How does a small protein hold on to a surface that mixes exposed backbone, oily side chains and charges? Backbone groups need hydrogen-bond partners, nonpolar groups need cover, and charged groups give up water only at a cost. The target here, a peptidase inhibitor from Streptomyces, presents all of these at one site.

Target sequence: MSVFSGVRTKAGVVSGAVLLAGLGIGATSGTAAAASGDCPKGWFCVWAGENYTGRMQKVQYDNADLSSHTVFANGFRSAFNNGNSCDVQVYGGKNYTKSLGTLKRGQKGSSDEVTIKVLSNKWVNCR

Starting binder, a 69-residue miniprotein: SEEEAARAFFLALDADLDRPEEVAEALARFRKEKGVSLPGHSFKVEHDGVRIRYRFLKGNVIPEVEELQ

Predicted structure:
Amino acid sequence: MSVFSGVRTKAGVVSGAVLLAGLGIGATSGTAAAASGDCPKGWFCVWAGENYTGRMQKVQYDNADLSSHTVFANGFRSAFNNGNSCDVQVYGGKNYTKSLGTLKRGQKGSSDEVTIKVLSNKWVNCR
Amino acid sequence: SEEEAARAFFLALDADLDRPEEVAEALARFRKEKGVSLPGHSFKVEHDGVRIRYRFLKGNVIPEVEELQ
């Protein structure tokens, strides 16, 4: 039961790491914010797992057909609109059919058991 | 249905975070009108440092404000 057990030492140790690199301590201990922080500014991101965990996919533009984007199409549990200036309208069907609603700029959301499938998205309400 | 459960998720996200009780009532009404019960489920929504969890109980939806840290 060797190193594996030691567990987690790594897992988290300190550092959450990397901050290790002498970042400091404090609030930056790398929380789940780090996972949602994987979503680049200007993008709309979704995760297969709740709380911004698991496989992530992202889009930067309108998409009339997301069926090849497997996290969007097969289902996600959390999402983040990290867009620059617009809300994102999402749809359960291709070609902007079956409107599901809007995720406002800067908003994150997570579902513990409902899986959401999106087959098209459009930037709206831009400023 | 799956689509209506997704709409409930976005209904929680579209809401004004300043009025979580009104959002919870809207979710409860939507749940009843569409037949989407979701007992034991929750949605967490977050914007500008404010996080709210909407818990779906058997007869009610309860908003819980959560501290971000």

Every structure and every verdict on binding below comes from computation, not from experiment.

In the starting model, the binder's first helix lies against target V90, L100, L103 and I116, while its first strand pairs with the target backbone at K108, S110 and D112. All substitutions are in the binder. Each variant is built from and compared with the reference, meaning the best design so far.

Q: What happens with E to L at position 2 and V to K at position 45? Binder E2 forms a salt bridge with target K117, and V45 grazes target K108 and G109.

A: The pair is predicted to be tolerated, and the starting design remains the reference. L2 has no lasting contact, while K45 only brushes target Q107, K108 and G109. The lost salt bridge may be worth little, as is common for charges exposed to water.

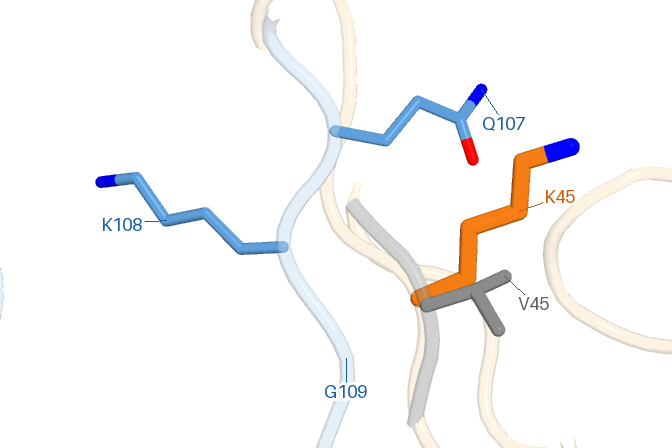
V to K at position 45 beside target Q107, K108 and G109, with the old side chain gray, the new one orange and target residues blue. Here and below, any dashes link polar atoms that lie close in one sampled model; some don't hold up in repeat predictions, and the text doesn't count them.

Q: How about F to M at position 9, L to P at position 13 and F to Y at position 43? F9 rests against target G109, S110, S111 and I116. L13 touches target L103 and hydrogen-bonds through its backbone to Q107, while F43 meets target S111 and V114.

A: Predicted affinity falls sharply. The binder shifts, with M9 meeting target S78, G109 and I116, and P13 and Y43 scarcely reaching the target. Proline may distort the helix, but its effect cannot be separated from the others.

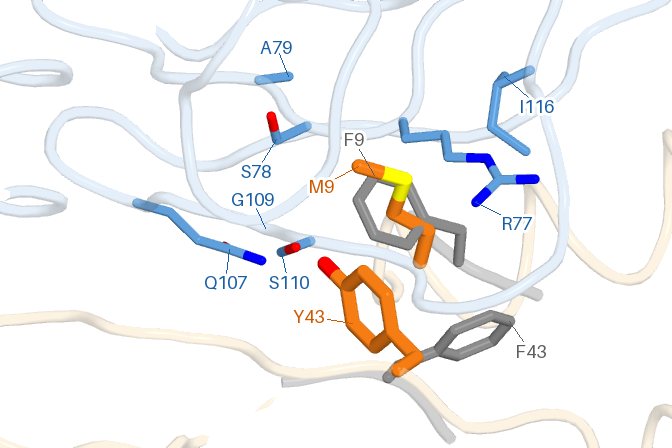
F to M at position 9 and F to Y at position 43 near target S78, G109, S110 and I116, with the old binder laid onto the new pose.

Q: What follows from H to A at position 41 and K to T at position 44? H41 lies against target E113 and V114, and K44 pairs backbone to backbone with target S110.

A: This variant is predicted to be advantageous and becomes the reference. A41 only skims target D112 and E113, T44 keeps the backbone bond, and binder L13 gains contact with target Q107. Threonine's preference for strands may help, though either substitution could be responsible.

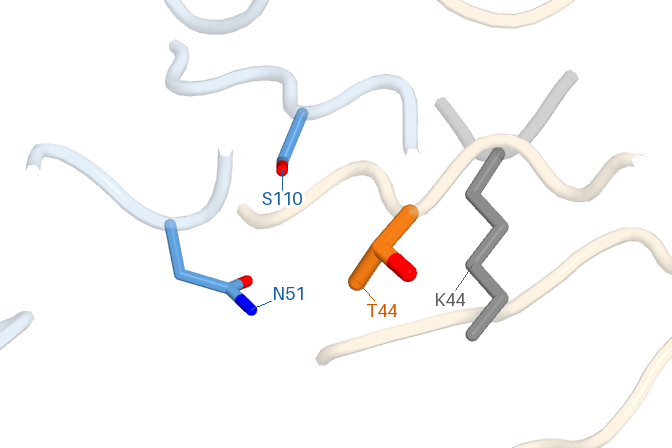
K to T at position 44, with target N51 and S110.

Q: Consider F to H at position 9 with S to Q at position 42. F9 covers target G109 through S111 and I116, while S42 bonds to target D112 through both backbone and side chain. What is the effect?

A: The combination is predicted to be strongly damaging. H9 loses target G109, and Q42 keeps the backbone bonds but merely leans on target D112 with its side chain. Poorer nonpolar cover and the missing hydrogen bond could both contribute.

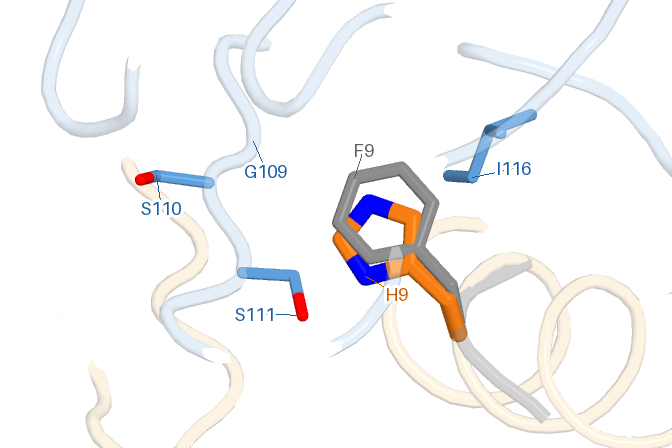
F to H at position 9, with target G109, S110, S111 and I116.

Q: What comes of F to L at position 10 and D to E at position 48? F10 sits on target V90, L100, G101 and I116, whereas D48, in a loop, has no stable contact.

A: Predicted affinity falls a long way. L10 trades target I116 for T102, binder L13 stops resting against target Q107, and E48 stays unengaged. The altered helix packing is a possible cause, but this pair does not isolate it.

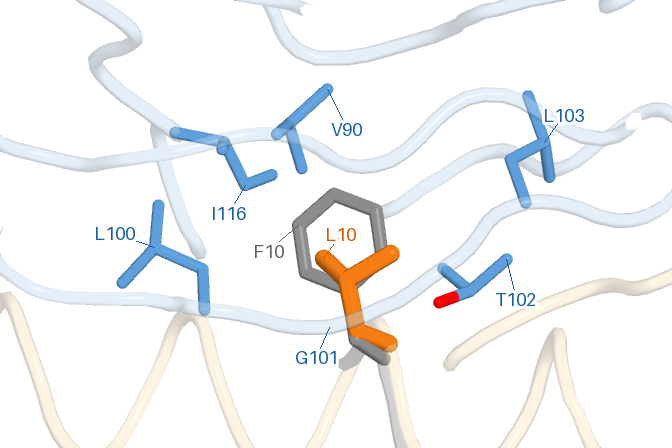
F to L at position 10, among target V90, L100, G101, T102, L103 and I116.

Q: Does V to A at position 23 matter? V23 belongs to the second helix and makes no sustained contact with the target.

A: It is predicted to be helpful, and A23 is carried into the new reference. Alanine makes no sustained contact either, so the interface contacts do not explain the gain.

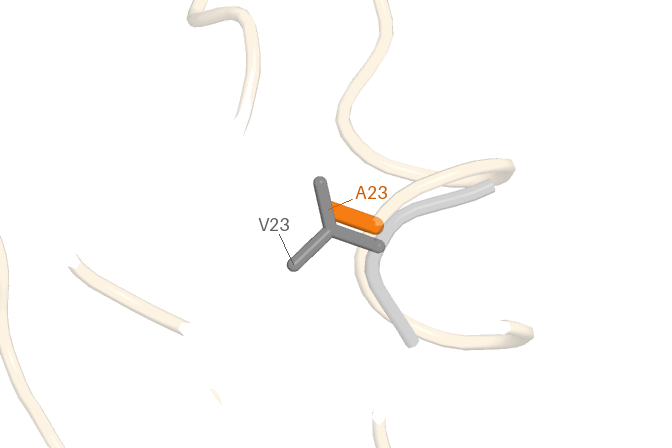
V to A at position 23, with no target residue near enough to draw.

Q: What about A to H at position 41 and T to K at position 44, which restore the starting residues? A41 lightly touches target D112 and E113, and T44 pairs with the backbone of target S110.

A: The reversal is predicted to be harmful, so A41 and T44 stay. H41 rests on target E113, and K44 retains the backbone bond. This agrees with the earlier comparison, again without showing which position matters.

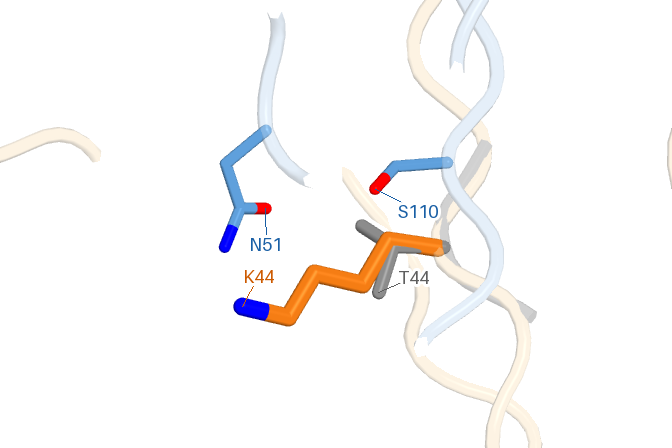
T to K at position 44, with target N51 and S110.

Q: How does the binder fare with A to Y at position 6, L to Y at position 13 and A to K at position 41? A6 nestles against target L100 and I116, L13 against target L103 and Q107, and A41 skims target D112 and E113.

A: Together they are predicted to be very harmful. Y6 meets target V114 instead, Y13 hardly reaches target Q107, and binder A5 loses target V114. K41 gains a salt bridge with target E113, but the tyrosines may be too bulky to let the helix sit closely.

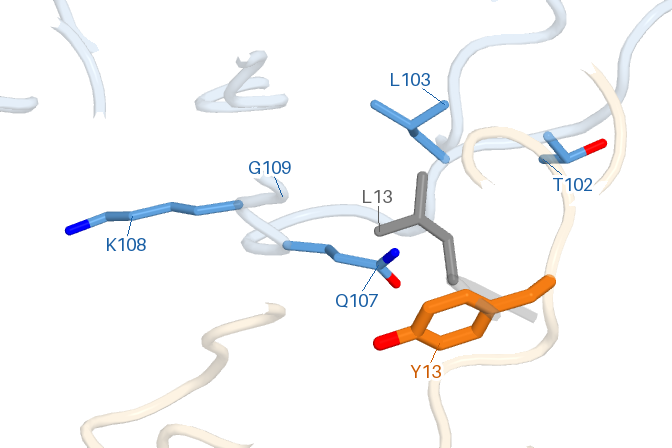
L to Y at position 13, near target T102, L103, Q107, K108 and G109.

Q: What does V to I at position 45 do? This strand valine makes only glancing contact with target K108 and G109.

A: It is predicted to be harmless, with no clear gain, so the reference keeps V45. The larger isoleucine reaches target Q107, a contact that seems to add little.

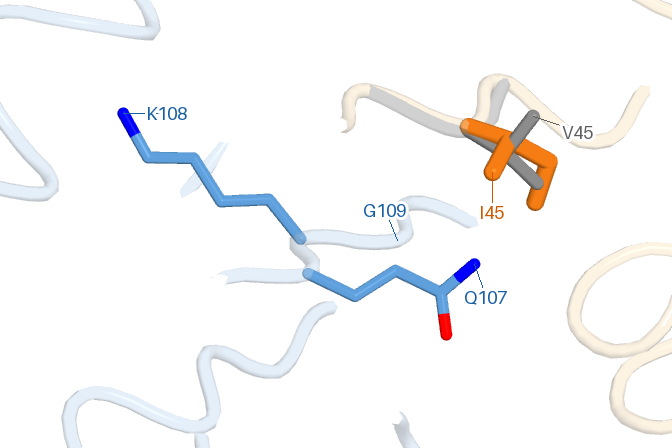
V to I at position 45, beside target Q107, K108 and G109.

Q: What if F to H at position 9 comes with A to E at position 15? F9 lies over target G109 through S111 and I116, and loop residue A15 brushes target K104.

A: Predicted affinity falls steeply. The binder cannot be placed reliably on the target, so no new contacts can be read. Both variants carrying H9 fare badly, which casts suspicion on the polar ring, although neither tests it alone.

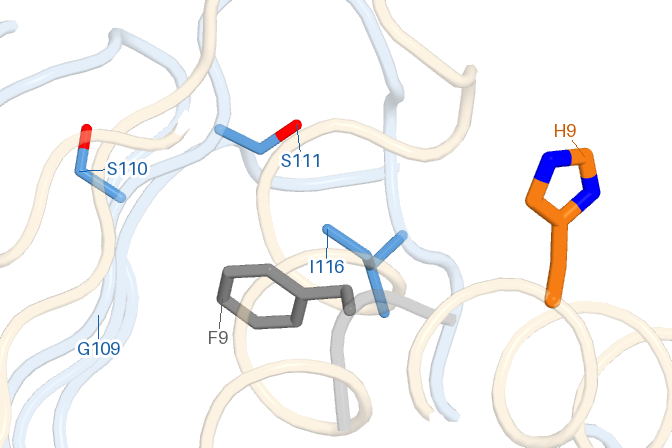
F to H at position 9, with the variant laid onto the earlier design's pose beside target G109, S110, S111 and I116.

Q: How does F to L at position 10 behave by itself? The ring of F10 contacts target V90, L100, G101 and I116.

A: The substitution is predicted to be damaging. L10 gains target T102 and L103 but loses I116, and binder L13 again loses its packing against target Q107. Leucine may seat the helix less favorably. The drop is smaller than when E48 accompanies it, though the reference also differs.

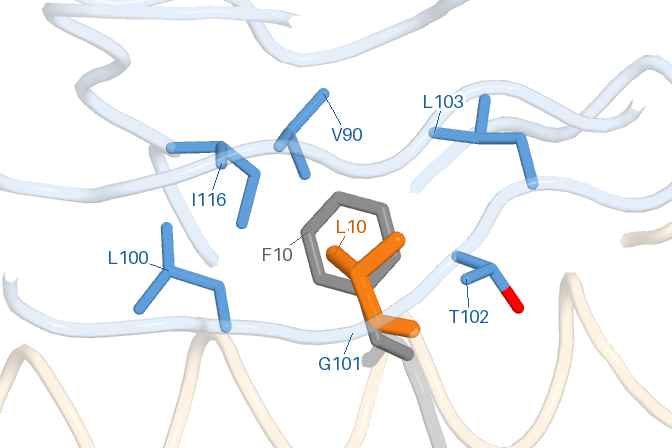
F to L at position 10, with target V90, L100 through L103 and I116.

Q: Take L to H at position 13 and T to N at position 44. L13 lies against target L103 and Q107, and T44 pairs with target S110. Which way does the prediction go?

A: Predicted affinity falls. Yet H13 keeps the old contacts, reaches target G109 and bonds to the backbone of target K108, while N44 preserves the pairing. Burying a polar ring may cost more than it returns, or asparagine may suit the strand less well.

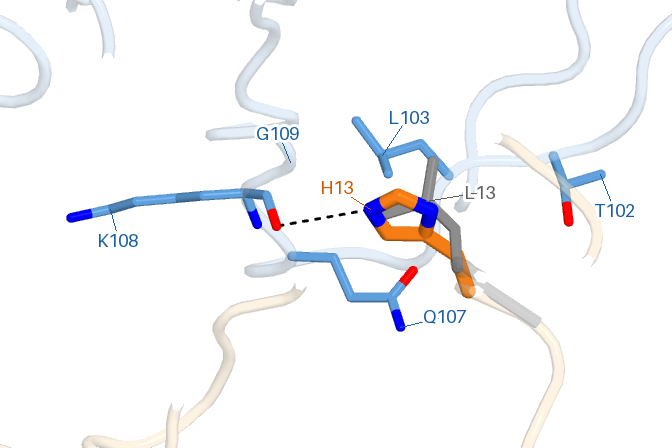
L to H at position 13, near target L103, Q107, K108 and G109.

Q: What results from D to E at position 14, R to A at position 31 and E to R at position 67? In this reference D14 only grazes target K104. R31 in the second helix and E67 in the third strand have no lasting target contact.

A: Predicted affinity rises, and all three enter the reference. E14 hydrogen-bonds to the backbone of target T102, while binder R7 loses its bond to the backbone of target S99. A31 and R67 remain unengaged. Glutamate's longer reach is a plausible reason, but the other substitutions also alter charge and may contribute.

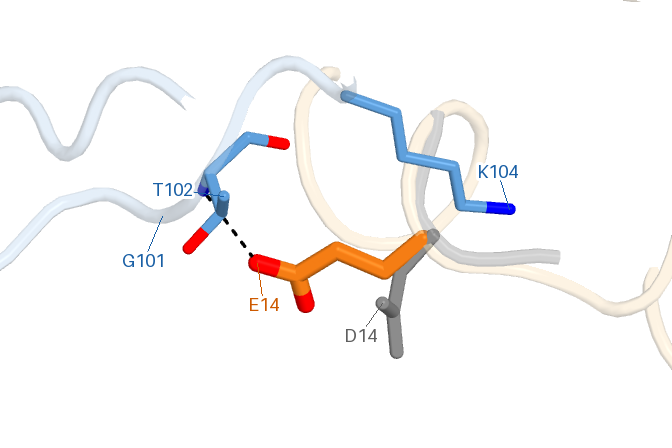
D to E at position 14, with target G101, T102 and K104.

Q: What happens with F to G at position 10? F10 now touches target V90, L100, G101, T102 and I116.

A: Removing the side chain is predicted to be tolerated, though the reference keeps F10. G10 makes only faint contact with target L100 and G101. The contacts do not explain why glycine passes where leucine does not, but loss of the ring alone cannot account for leucine's penalty.

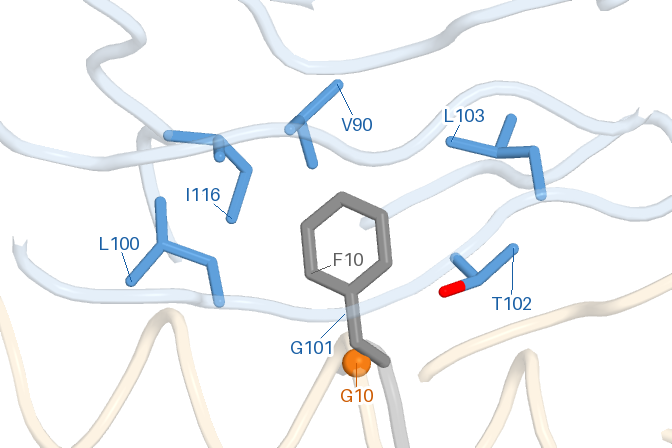
F to G at position 10, among target V90, L100 through L103 and I116.

Q: How about F to V at position 9, F to Y at position 10 and T to I at position 44? F9 covers target G109 through S111 and I116, F10 lies on the patch around target L100, and T44 pairs with target S110.

A: This set is predicted to be harmful. Y10 and I44 preserve their predecessors' contacts, but V9 touches only target V114 and I116. Binder S42 also loses its side-chain bond to target D112, and F43 loses target S111. These losses point tentatively to the smaller residue at position 9.

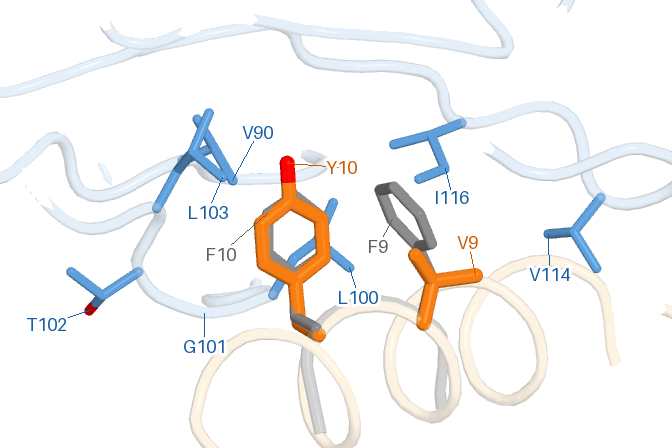
F to Y at position 10 and F to V at position 9, with target V90, L100 through L103, V114 and I116.

Q: What follows from E to N at position 14 and E to N at position 46? E14 bonds to the backbone of target T102. E46 meets target K108 through backbone pairing, packing and a salt bridge.

A: The variant is predicted to be severely damaging. N14 keeps its bond, but N46 retains only the backbone pairing. Binder F10, L13 and A15 lose contacts with target T102, Q107 and K104 respectively, although R7 regains its bond to target S99. Losing the charge opposite target K108 is a likely contributor, though it is not isolated.

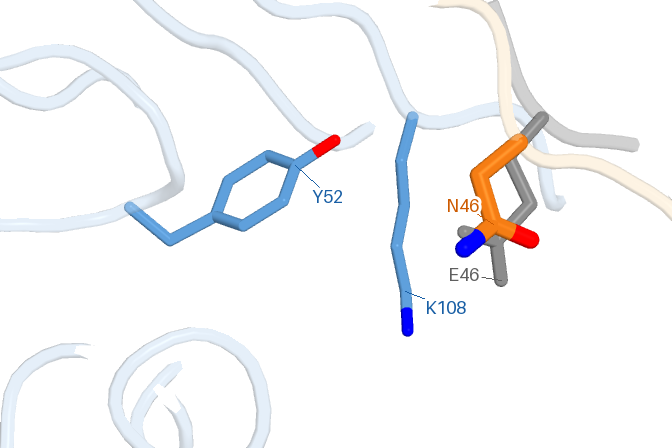
E to N at position 46, with target Y52 and K108.

Q: What is the effect of F to I at position 10 with A to R at position 41? F10 contacts target V90, L100 through T102 and I116, and A41 now rests on target E113.

A: Predicted affinity falls. I10 keeps only target L100 and G101, while R41 forms a salt bridge with target E113 and the backbones of binder L13 and E14 gain bonds to target K104. Isoleucine, like leucine, may fit awkwardly here, or the long arginine may be unwelcome.

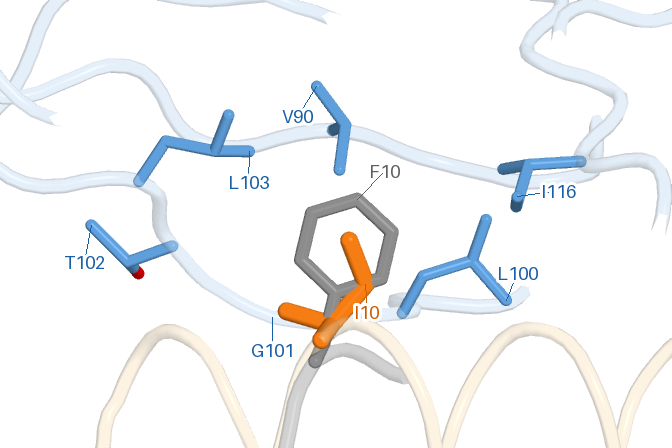
F to I at position 10, among target V90, L100 through L103 and I116.

Q: What comes of E to P at position 3, A to S at position 41 and H to D at position 47? E3 skims target K98 and L100, and A41 touches target E113. H47 lies against target K104, G106 and Q107 and bonds to the backbone of R105.

A: The changes are predicted to be harmless overall, and the reference stands. P3 and S41 make only light contacts, and D47 keeps just target Q107. Binder R7 trades packing on target L100 for a bond to its backbone, and V45 reaches target Q107, perhaps offsetting the losses. Proline is also generally easier to fit near the start of a helix.

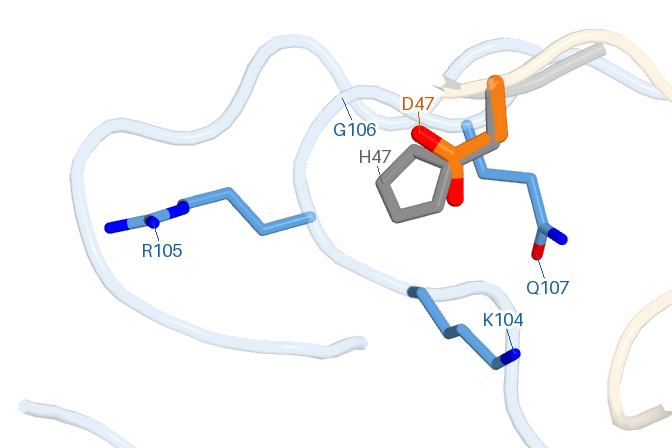
H to D at position 47, with target K104, R105, G106 and Q107.

The best design overall carries E14, A23, A31, A41, T44 and R67. Its predicted affinity is far above that of the start, and its interface is modelled with confidence.

Final sequence: SEEEAARAFFLALEADLDRPEEAAEALARFAKEKGVSLPGASFTVEHDGVRIRYRFLKGNVIPEVERLQ

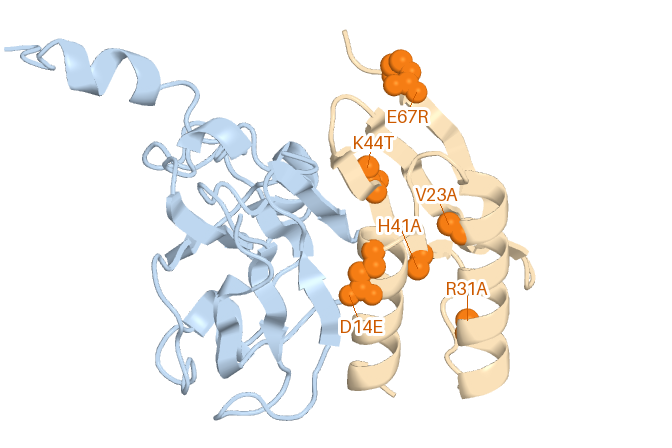
The final complex, with the target pale blue, the binder pale orange and side chains that differ from the start as orange spheres.

The predictions favor a binder that pairs a strand with the target's backbone and lays a helix over the neighboring nonpolar patch. Binder positions 42, 44 and 46 pair with target D112, S110 and K108. The favored side chains are a small hydrogen-bonding serine at 42, a strand-friendly threonine at 44 together with a small residue at 41, and a glutamate at 46 to meet the target's lysine. Among them, F43 covers target S111 and V114.

On the helix, the predictions favor a small residue at 6, phenylalanine at 9, leucine at 13 and a glutamate at 14 that reaches the backbone of target T102. Most of these preferences, like those on the strand, rest on combined substitutions. Position 10 accepts phenylalanine or glycine, and alanine at 23 helps for reasons the contacts do not reveal.

The models argue against leucine at 10 and, less directly, against isoleucine there, smaller or more polar residues at 9, bulk at 6, and proline or aromatic rings at 13. An added contact is no guarantee of progress: both variants that gain a salt bridge to target E113 are predicted to bind less well overall.